# A minibinder against a PadR family transcriptional regulator

The binder covered a largely helical surface of a PadR family transcriptional regulator from Methylococcaceae. Residues from near both ends of the target chain formed this site, where aliphatic and aromatic side chains lay among amides and positively charged groups.

Target sequence: MTKPTQQKLVTLGDLEKFILLAILNNRNYCYGVEIKNNIKERIDKDISVGALYTTLDRLENKGLVKAELGEATEERGGRAKKYFQVTALGQKTLYASLREVAQMQTNSKPIAI

Starting binder sequence: SSSSDDEKRRRIRRLAARAYDLVDKIQDAYEKAEEDGGDDEEAAKRLRELAPAAIDVFWDVWRFYLRNNDDDDDDDDDDDDDDD

Backbone model:
């Protein structure tokens, strides 16, 4: 009986997929605000800042995203903003998940009877 | 006539088939790179060539997936009939 997720799961939620795609779409190196903006531009979905960072933490804990401290921008140096990158495992996981979505679209609709 | 619904479904299927093909090639490249780790230059080159297109197509597939069965006004005929 497994309580915690055991990193073997390749199942990604929709928001996790959007975030991974957005990071890759931004040169695989971007701030959270860029992730949010990219998702809004591509699919007109306005995710909350809280949902964004909660999900980024989850992805980081799964090893699918890594965060690096960047230079302090408008804030203090010790509080530098995090840059996000999709790891090799994250890319593999994302593409496997997107393959499932593509399969759903190619044969997901039975002929209406 | 019901051309609008047929065209929307045909467009989604084309996008999904292309996305599936691209991801299948990417998965193969990842498998080869992970397995031998050295003699995989063709797979790595193919991955670099395919990834931007796959990302772009998957944004489009995902957009239509979220809106499937919707009755939004998608009758702009975005097939190749436009001369743009």
């Amino acid at each position: 009986m497994t309580k915690p997720t055991q990193q073997k799961l390749v199942t990604l939620g929709d928001l996790e997929k959007f975030i991974l795609l957005a990071i890759l779409n931004n040169r695989n190196y971007c701030y959270g605000v860029e992730i949010k903006n990219n998702i809004k531009e591509r699919i007109d979905k306005d995710i909350s800042v809280g949902a964004l960072y909660t999900t980024l933490d989850r992805l980081e804990n799964k090893g699918l995203v890594k965060a690096e401290l960047g230079e302090a921008t408008e804030e203090r140096g010790g509080r530098a903003k995090k840059y996000f990158q999709v790891t090799a495992l994250g890319q593999k996981t994302l593409y496997a998940s997107l393959r499932e979505v593509a399969q759903m679209q190619t044969n997901s609709k039975p002929i209406a009877i | 006539s019901s051309s609008s619904d047929d065209e929307k479904r045909r467009r989604i299927r084309r996008l999904a088939a292309r996305a599936y093909d691209l991801v299948d090639k990417i998965q193969d490249a990842y498998e080869k790179a992970e397995e031998d780790g050295g003699d995989d230059e063709e797979a790595a080159k193919r991955l670099r060539e395919l990834a931007p297109a796959a990302i772009d197509v998957f944004w489009d597939v995902w957009r239509f997936y979220l809106r499937n069965n919707d009755d939004d006004d998608d009758d702009d005929d975005d097939d190749d009939d436009d001369d743009d």

The binder had 84 residues and two main helices. All structures and binding effects described here came from computed models of the interface, and none was measured. Each variant was made from, and compared with, the best design up to that point, called the working design. Replacements always refer to the binder.

## 1. A16L and E34Y

Ala16 and Glu34, both in helix 1, gave way to larger, more hydrophobic residues. Neither had assignable contacts, because the starting design could not be placed reliably on the target. Computed binding was essentially unaltered, and the starting design stayed. The variant had no dependable placement either.

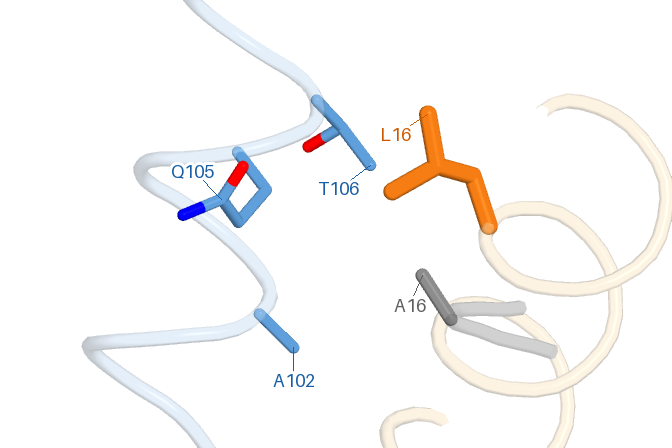
A16L near target Ala102, Gln105 and Thr106, with the old side chain gray, the new one orange and target residues blue. In every panel, a dashed line is a polar contact in that particular model; only those that persist from model to model count as bonds in the text.

## 2. V23I and Y65G

Val23 in helix 1 gained a carbon, and Tyr65 in helix 2 lost its side chain; neither had known partners. With this pair, the binder's predicted hold was about the same, and both were dropped. Its position on the target remained uncertain.

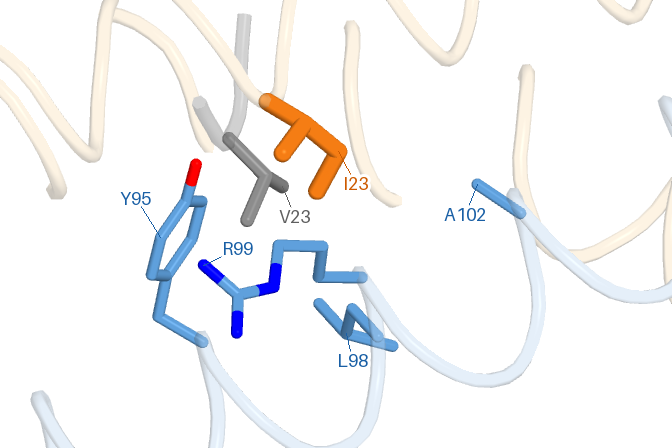
V23I beside target Tyr95, Leu98, Arg99 and Ala102.

## 3. Q27A and N69F

Two amides without defined contacts, Gln27 in helix 1 and Asn69 in a loop, became nonpolar. The target was expected to find this variant much the same partner, so it was not kept. No settled binding arrangement emerged.

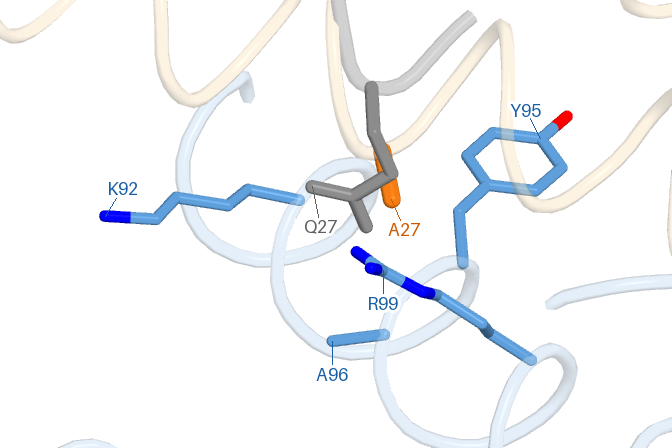
Q27A with target Lys92, Tyr95, Ala96 and Arg99.

## 4. Y30R and I55E

Charged residues replaced Tyr30 in helix 1 and Ile55 in helix 2, whose partners were unresolved. The pair weakened predicted affinity and was discarded. Losing hydrophobic surface may have mattered, but there were no reliable contacts to explain the result.

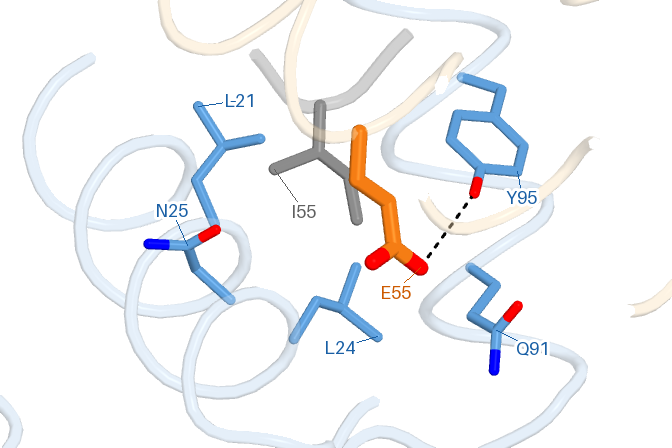
I55E near target Leu21, Leu24, Asn25, Gln91 and Tyr95.

## 5. R63Q and N69F

Arg63 in helix 2 lost its charge, and loop residue Asn69 again became phenylalanine. Neither had an established contact. Engineered into the working design, these replacements roughly preserved modelled binding and were left behind. The binder still lacked a clear placement.

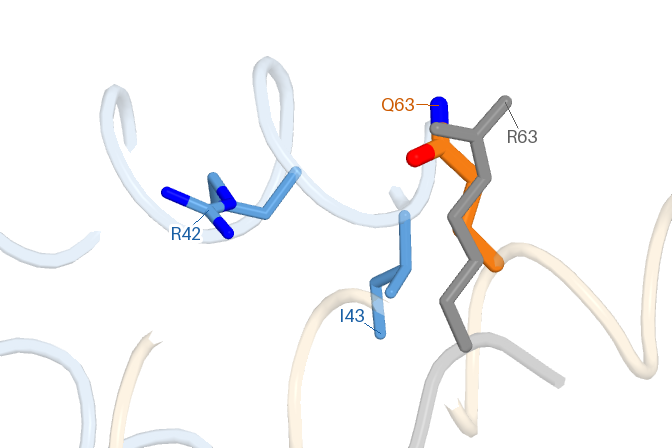
R63Q beside target Arg42 and Ile43.

## 6. R9K and V23I

Two conservative replacements in helix 1 kept the charge of Arg9 and the branching of Val23, both still without defined partners. The prediction showed no real change from the working design, which stood. The interface stayed unresolved.

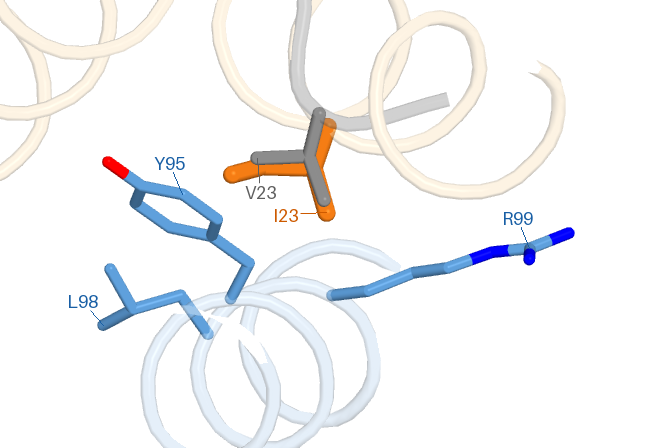
V23I with target Tyr95, Leu98 and Arg99.

## 7. A17G and F58D

Ala17 in helix 1 became glycine, and Phe58 in helix 2 became aspartate; their contacts were unknown. Computed binding was weaker, and the pair was rejected. No trustworthy interface showed why, although both new residues favor helices less, and aspartate removed a large hydrophobic ring.

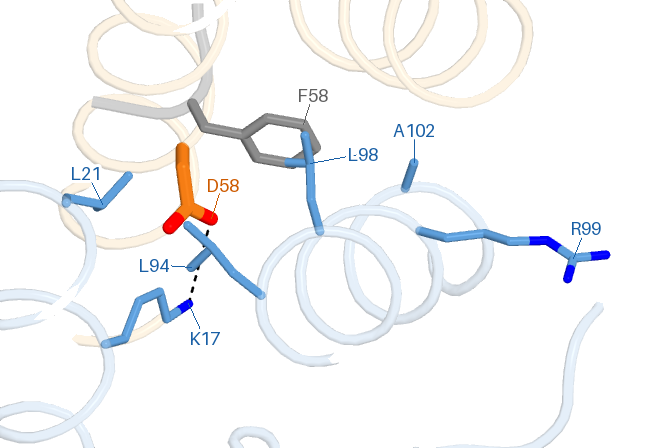
F58D with target residues including Lys17, Leu21, Leu94 and Leu98.

## 8. A19L

Ala19 in helix 1, also without an assignable partner, was enlarged to leucine. With A19L, the binder's predicted hold tightened, and this variant became the working design.

The binder now had a credible placement, with Leu19 resting against target Ala102. The longer side chain probably filled space beside that small residue and helped seat the helix. As the only replacement, it could be credited with the gain.

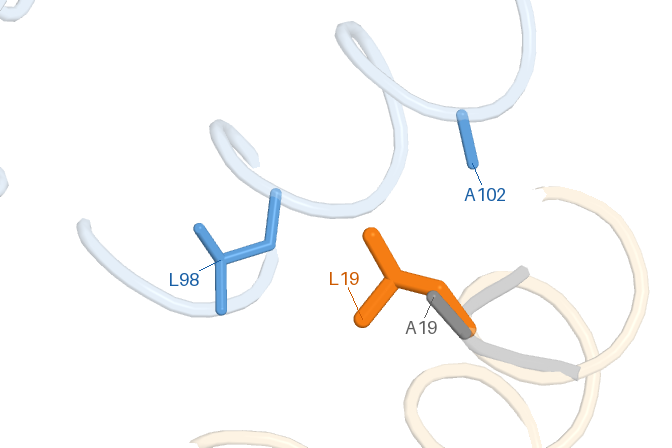
A19L beside target Leu98 and Ala102.

## 9. D78P

Asp78, in the binder's acidic tail, made no lasting contact with the target. With proline there, the target was expected to find the binder an equivalent partner, and the replacement was not kept. Pro78 also made no persistent contact, which likely explained the indifference.

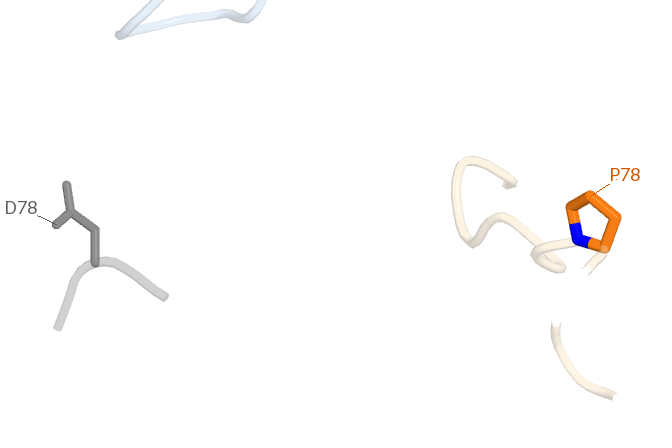
D78P, with the old binder laid onto the new pose and no target residue close enough to draw.

## 10. D24N and F58Y

Asp24 in helix 1 had formed a salt bridge with target Arg99, while Phe58 in helix 2 lay against target Phe18, Leu21, Leu98 and Val101. Changing them to asparagine and tyrosine left predicted affinity about as it was, and the working design stood.

Asn24 hydrogen-bonded to Arg99, and Tyr58 exchanged the Phe18 contact for target Lys17. Binder Tyr20 gained a hydrogen bond to target Gln103, and binder Tyr30 met target Lys92. These additions may have offset the lost charge pairing.

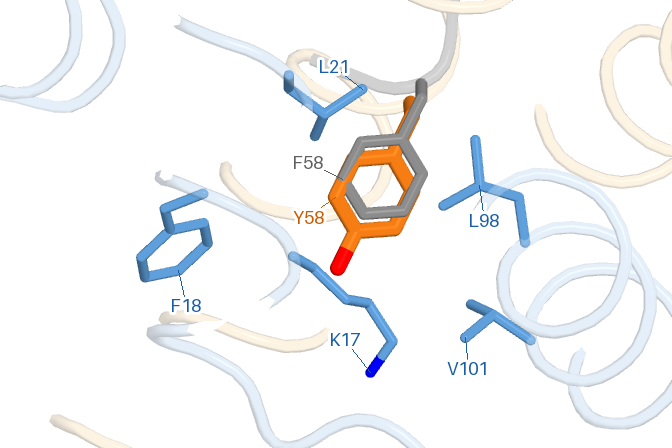
F58Y among target Lys17, Phe18, Leu21, Leu98 and Val101.

## 11. I26L and V61P

Leucine replaced Ile26, which leaned on target Tyr95 from helix 1, and proline replaced Val61, which grazed target Val101 from helix 2. Built into the working design, the pair greatly loosened modelled binding and was discarded.

The binder lost its reliable placement. Proline lacks the backbone amide hydrogen that a helix uses, so distortion of helix 2 was the likelier cause, though neither replacement was tested alone.

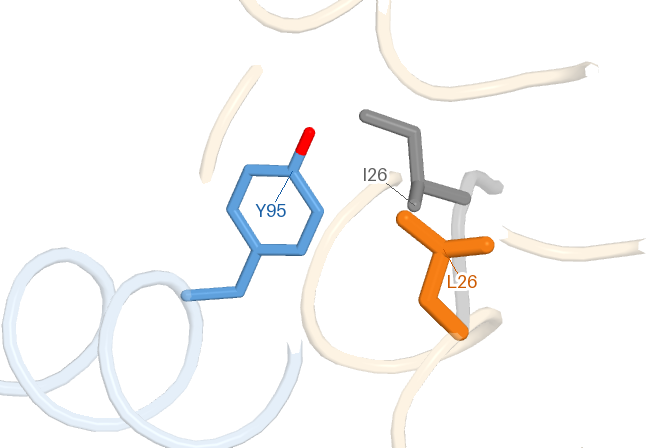
I26L beside target Tyr95.

## 12. Y20L and A51Q

Tyr20 in helix 1 had lain along target Arg99 and Gln103, hydrogen-bonding to the arginine, while Ala51 in helix 2 scarcely reached target Tyr95. Their replacement by leucine and glutamine was a predicted improvement, and both were carried forward.

Leu20 kept both neighbors and added target Ala102, and Gln51 hydrogen-bonded to Tyr95. The old hydrogen bond disappeared, as did the contact of binder Phe58 with target Val101. A closer nonpolar fit, the new polar link, or both may have outweighed those losses.

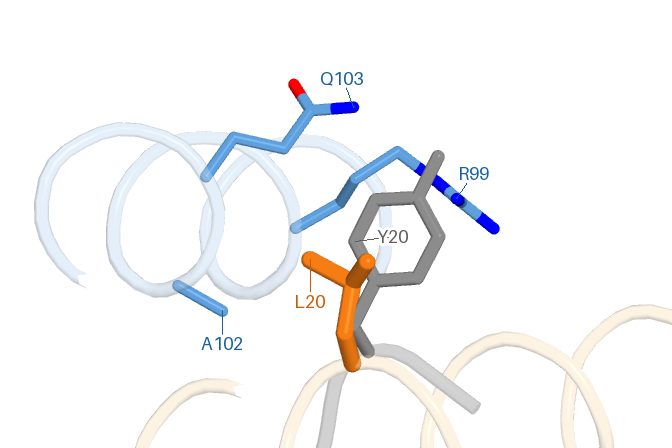
Y20L with target Arg99, Ala102 and Gln103.

## 13. I12M and R67G

Ile12 in helix 1, which touched target Gln105, became methionine. Arg67 in helix 2, which had no regular partner, became glycine. Computed binding was about level, and neither was retained.

Met12 still met Gln105, and Gly67 stayed unengaged, so the interface probably changed too little to matter. A new hydrogen bond from binder Arg63 to the backbone of target Arg42 brought no evident net benefit.

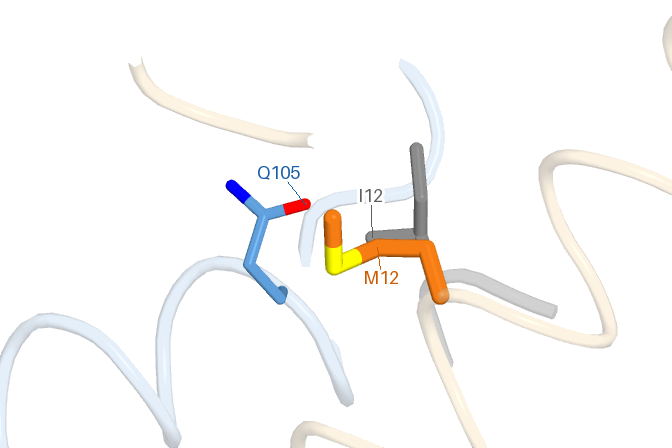
I12M beside target Gln105.

## 14. V23A and D24E

In helix 1, Val23 was shortened and Asp24 lengthened. The valine had rested on target Tyr95, and the aspartate had paired with target Arg99. The binder's predicted hold loosened, and the variant was set aside.

Both new residues touched Arg99, but the Tyr95 contact at position 23 and the salt bridge were gone. Either loss could have been responsible. Keeping a negative charge did not preserve the bridge, perhaps because glutamate's reach fitted poorly.

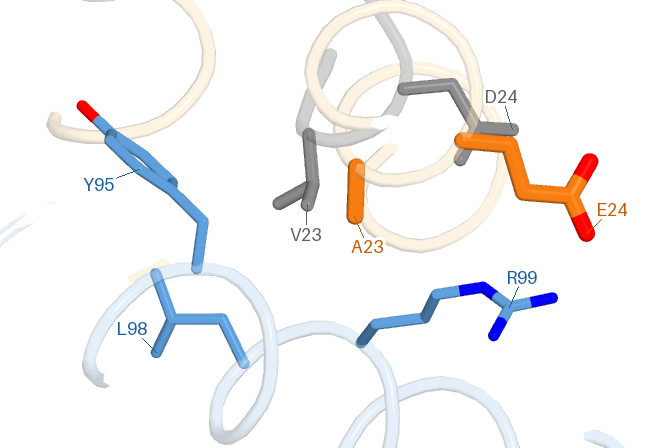
V23A and D24E near target Tyr95, Leu98 and Arg99.

## 15. A16W and W59F

Ala16 in helix 1, against target Ala102 and Gln105, became tryptophan. Trp59 in helix 2, against target Phe18, Leu21, Arg42 and Ile43, became phenylalanine. The target was expected to find this a tighter partner, and it became the working design.

Trp16 additionally reached target Val101, while Phe59 kept the same neighbors with a smaller ring. Binder Tyr30 gained contact with target Tyr95, and binder Ile12 left Gln105. Broader coverage by Trp16 was a plausible reason, although an easier fit at position 59 could also have contributed.

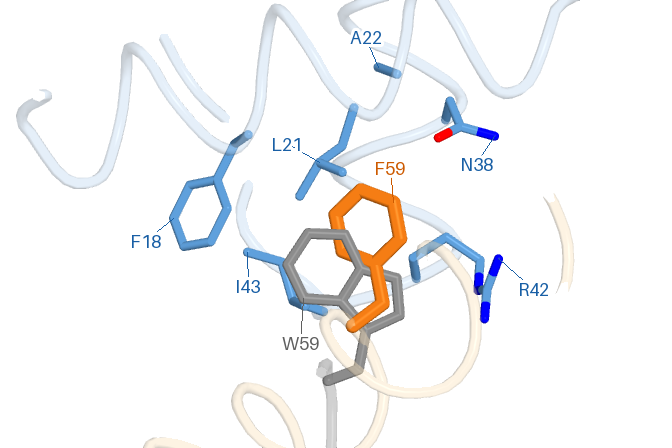
W59F among target residues including Phe18, Leu21, Arg42 and Ile43.

## 16. Q27L and F58Y

Gln27 in helix 1 had only brushed target Tyr95, Ala96 and Arg99, while Phe58 sat against target Phe18, Leu21 and Leu98. Leucine and tyrosine at these positions improved predicted affinity, and both were adopted.

Leu27 settled against Tyr95 and Arg99, Tyr58 kept the old ring's partners, and binder Trp62 lost touch with target Ile43. Leucine suits an aromatic face and the hydrocarbon stem of arginine. That suggested position 27 as the source of the gain, but no variant isolated it.

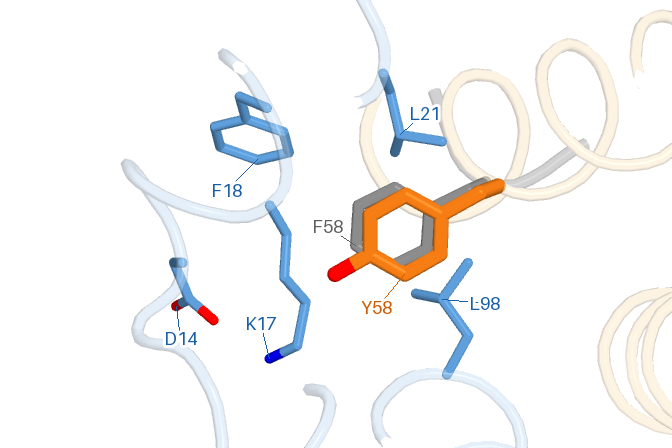
F58Y with target Asp14, Lys17, Phe18, Leu21 and Leu98.

## 17. V23W

Val23 in helix 1, by now touching target Tyr95 and Arg99, became tryptophan. Introduced into the working design, this replacement loosened modelled binding severely and was rejected.

Trp23 also reached target Leu21 and Leu98, but binder Leu19 came away from target Ala102. Binder Tyr30 traded its hydrogen bond with target Gln91 for one to the backbone of target Ala88. The bulky ring probably wedged helix 1 out of position, gaining local contacts at the expense of the overall fit.

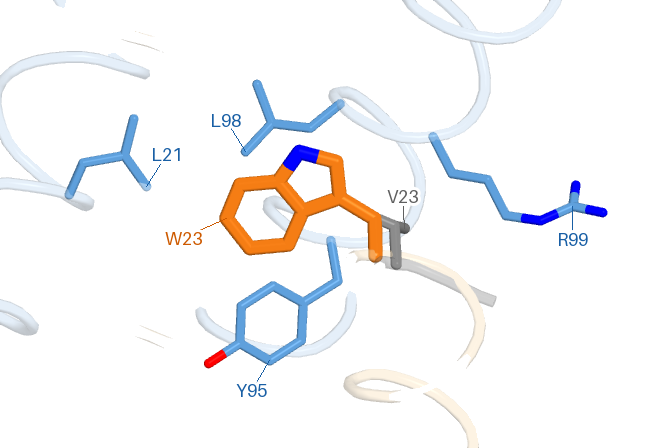
V23W among target Leu21, Tyr95, Leu98 and Arg99.

## 18. D24Y and L27V

In helix 1, tyrosine replaced Asp24, the salt-bridge partner of target Arg99, and valine replaced Leu27, which covered target Tyr95 and Arg99. The prediction was a regression from the working design, which stayed.

Tyr24 lay against Arg99 and hydrogen-bonded to target Gln103, while Val27 only skimmed its neighbors. The missing charge pair, the shorter reach, or both probably accounted for the decline.

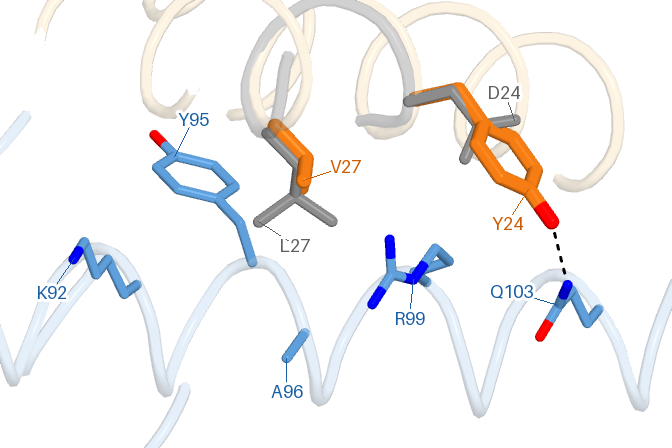
L27V and D24Y near target Lys92, Tyr95, Ala96, Arg99 and Gln103.

## 19. R13Y and W62A

Arg13 in helix 1 had hydrogen-bonded to the backbone of target Ser108, and Trp62 in helix 2 had touched target Asp14 and Phe18. With tyrosine and alanine in their places, computed binding was tighter, and both were kept.

Tyr13 rested on target Thr106, while Ala62 retained only Phe18. The tyrosine may have supplied useful packing, or removing the tryptophan may have eased crowding; the contacts did not settle which.

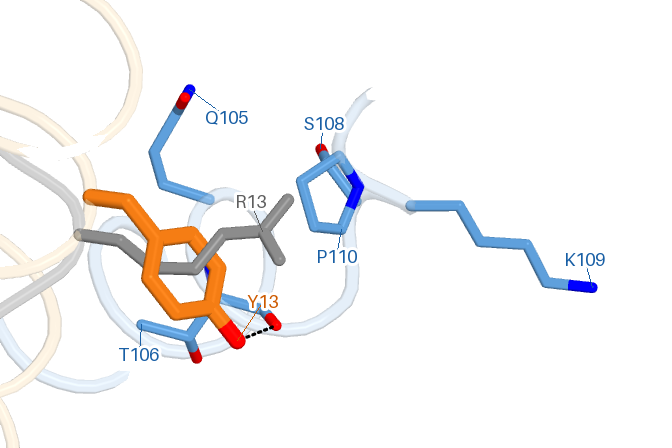
R13Y near target Gln105, Thr106, Ser108, Lys109 and Pro110.

## The resulting design

Variant 19 was the best overall, carrying R13Y, A16W, A19L, Y20L, Q27L, A51Q, F58Y, W59F and W62A. Its predicted binding was far better than that of the starting design, and its interface was modelled with confidence.

Final binder sequence: SSSSDDEKRRRIYRLWARLLDLVDKILDAYEKAEEDGGDDEEAAKRLRELQPAAIDVYFDVARFYLRNNDDDDDDDDDDDDDDD

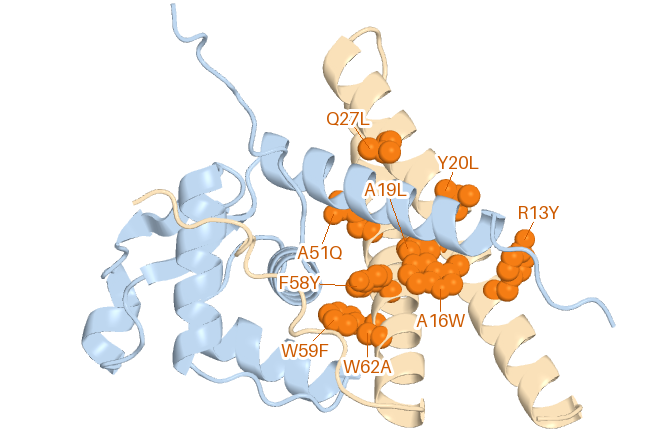
The whole final complex, with the target pale blue, the binder pale orange and side chains that differ from the start as orange spheres.

## What the target wanted from a binder

On helix 1, the predictions favored a hydrophobic face with carefully matched side-chain sizes. Binder Trp16, Leu19 and Leu20 gathered around target Ala102, and binder Tyr13 extended the face to target Thr106. Binder Val23, Ile26, Leu27 and Tyr30 covered target Tyr95. Only Leu19 was shown to help on its own; the other gains came in pairs.

On helix 2, the favored design placed aliphatic Ile55 and aromatic Tyr58 and Phe59 around target Leu21, with a small Ala62 beside target Phe18. Polar links completed the interface. Binder Asp24, Glu34 and Asp56 formed salt bridges with target Arg99, Lys92 and Arg42, respectively, while binder Tyr30 and Gln51 hydrogen-bonded to target Gln91 and Tyr95.

The predictions argued most directly against tryptophan at binder position 23. Paired replacements also cautioned against proline within helix 2, acidic residues at 55 or 58, and shortening Val23 or Leu27. At position 24 they leaned toward a short partner for target Arg99: asparagine was tolerated, whereas glutamate and tyrosine each appeared in a variant with weaker predicted binding.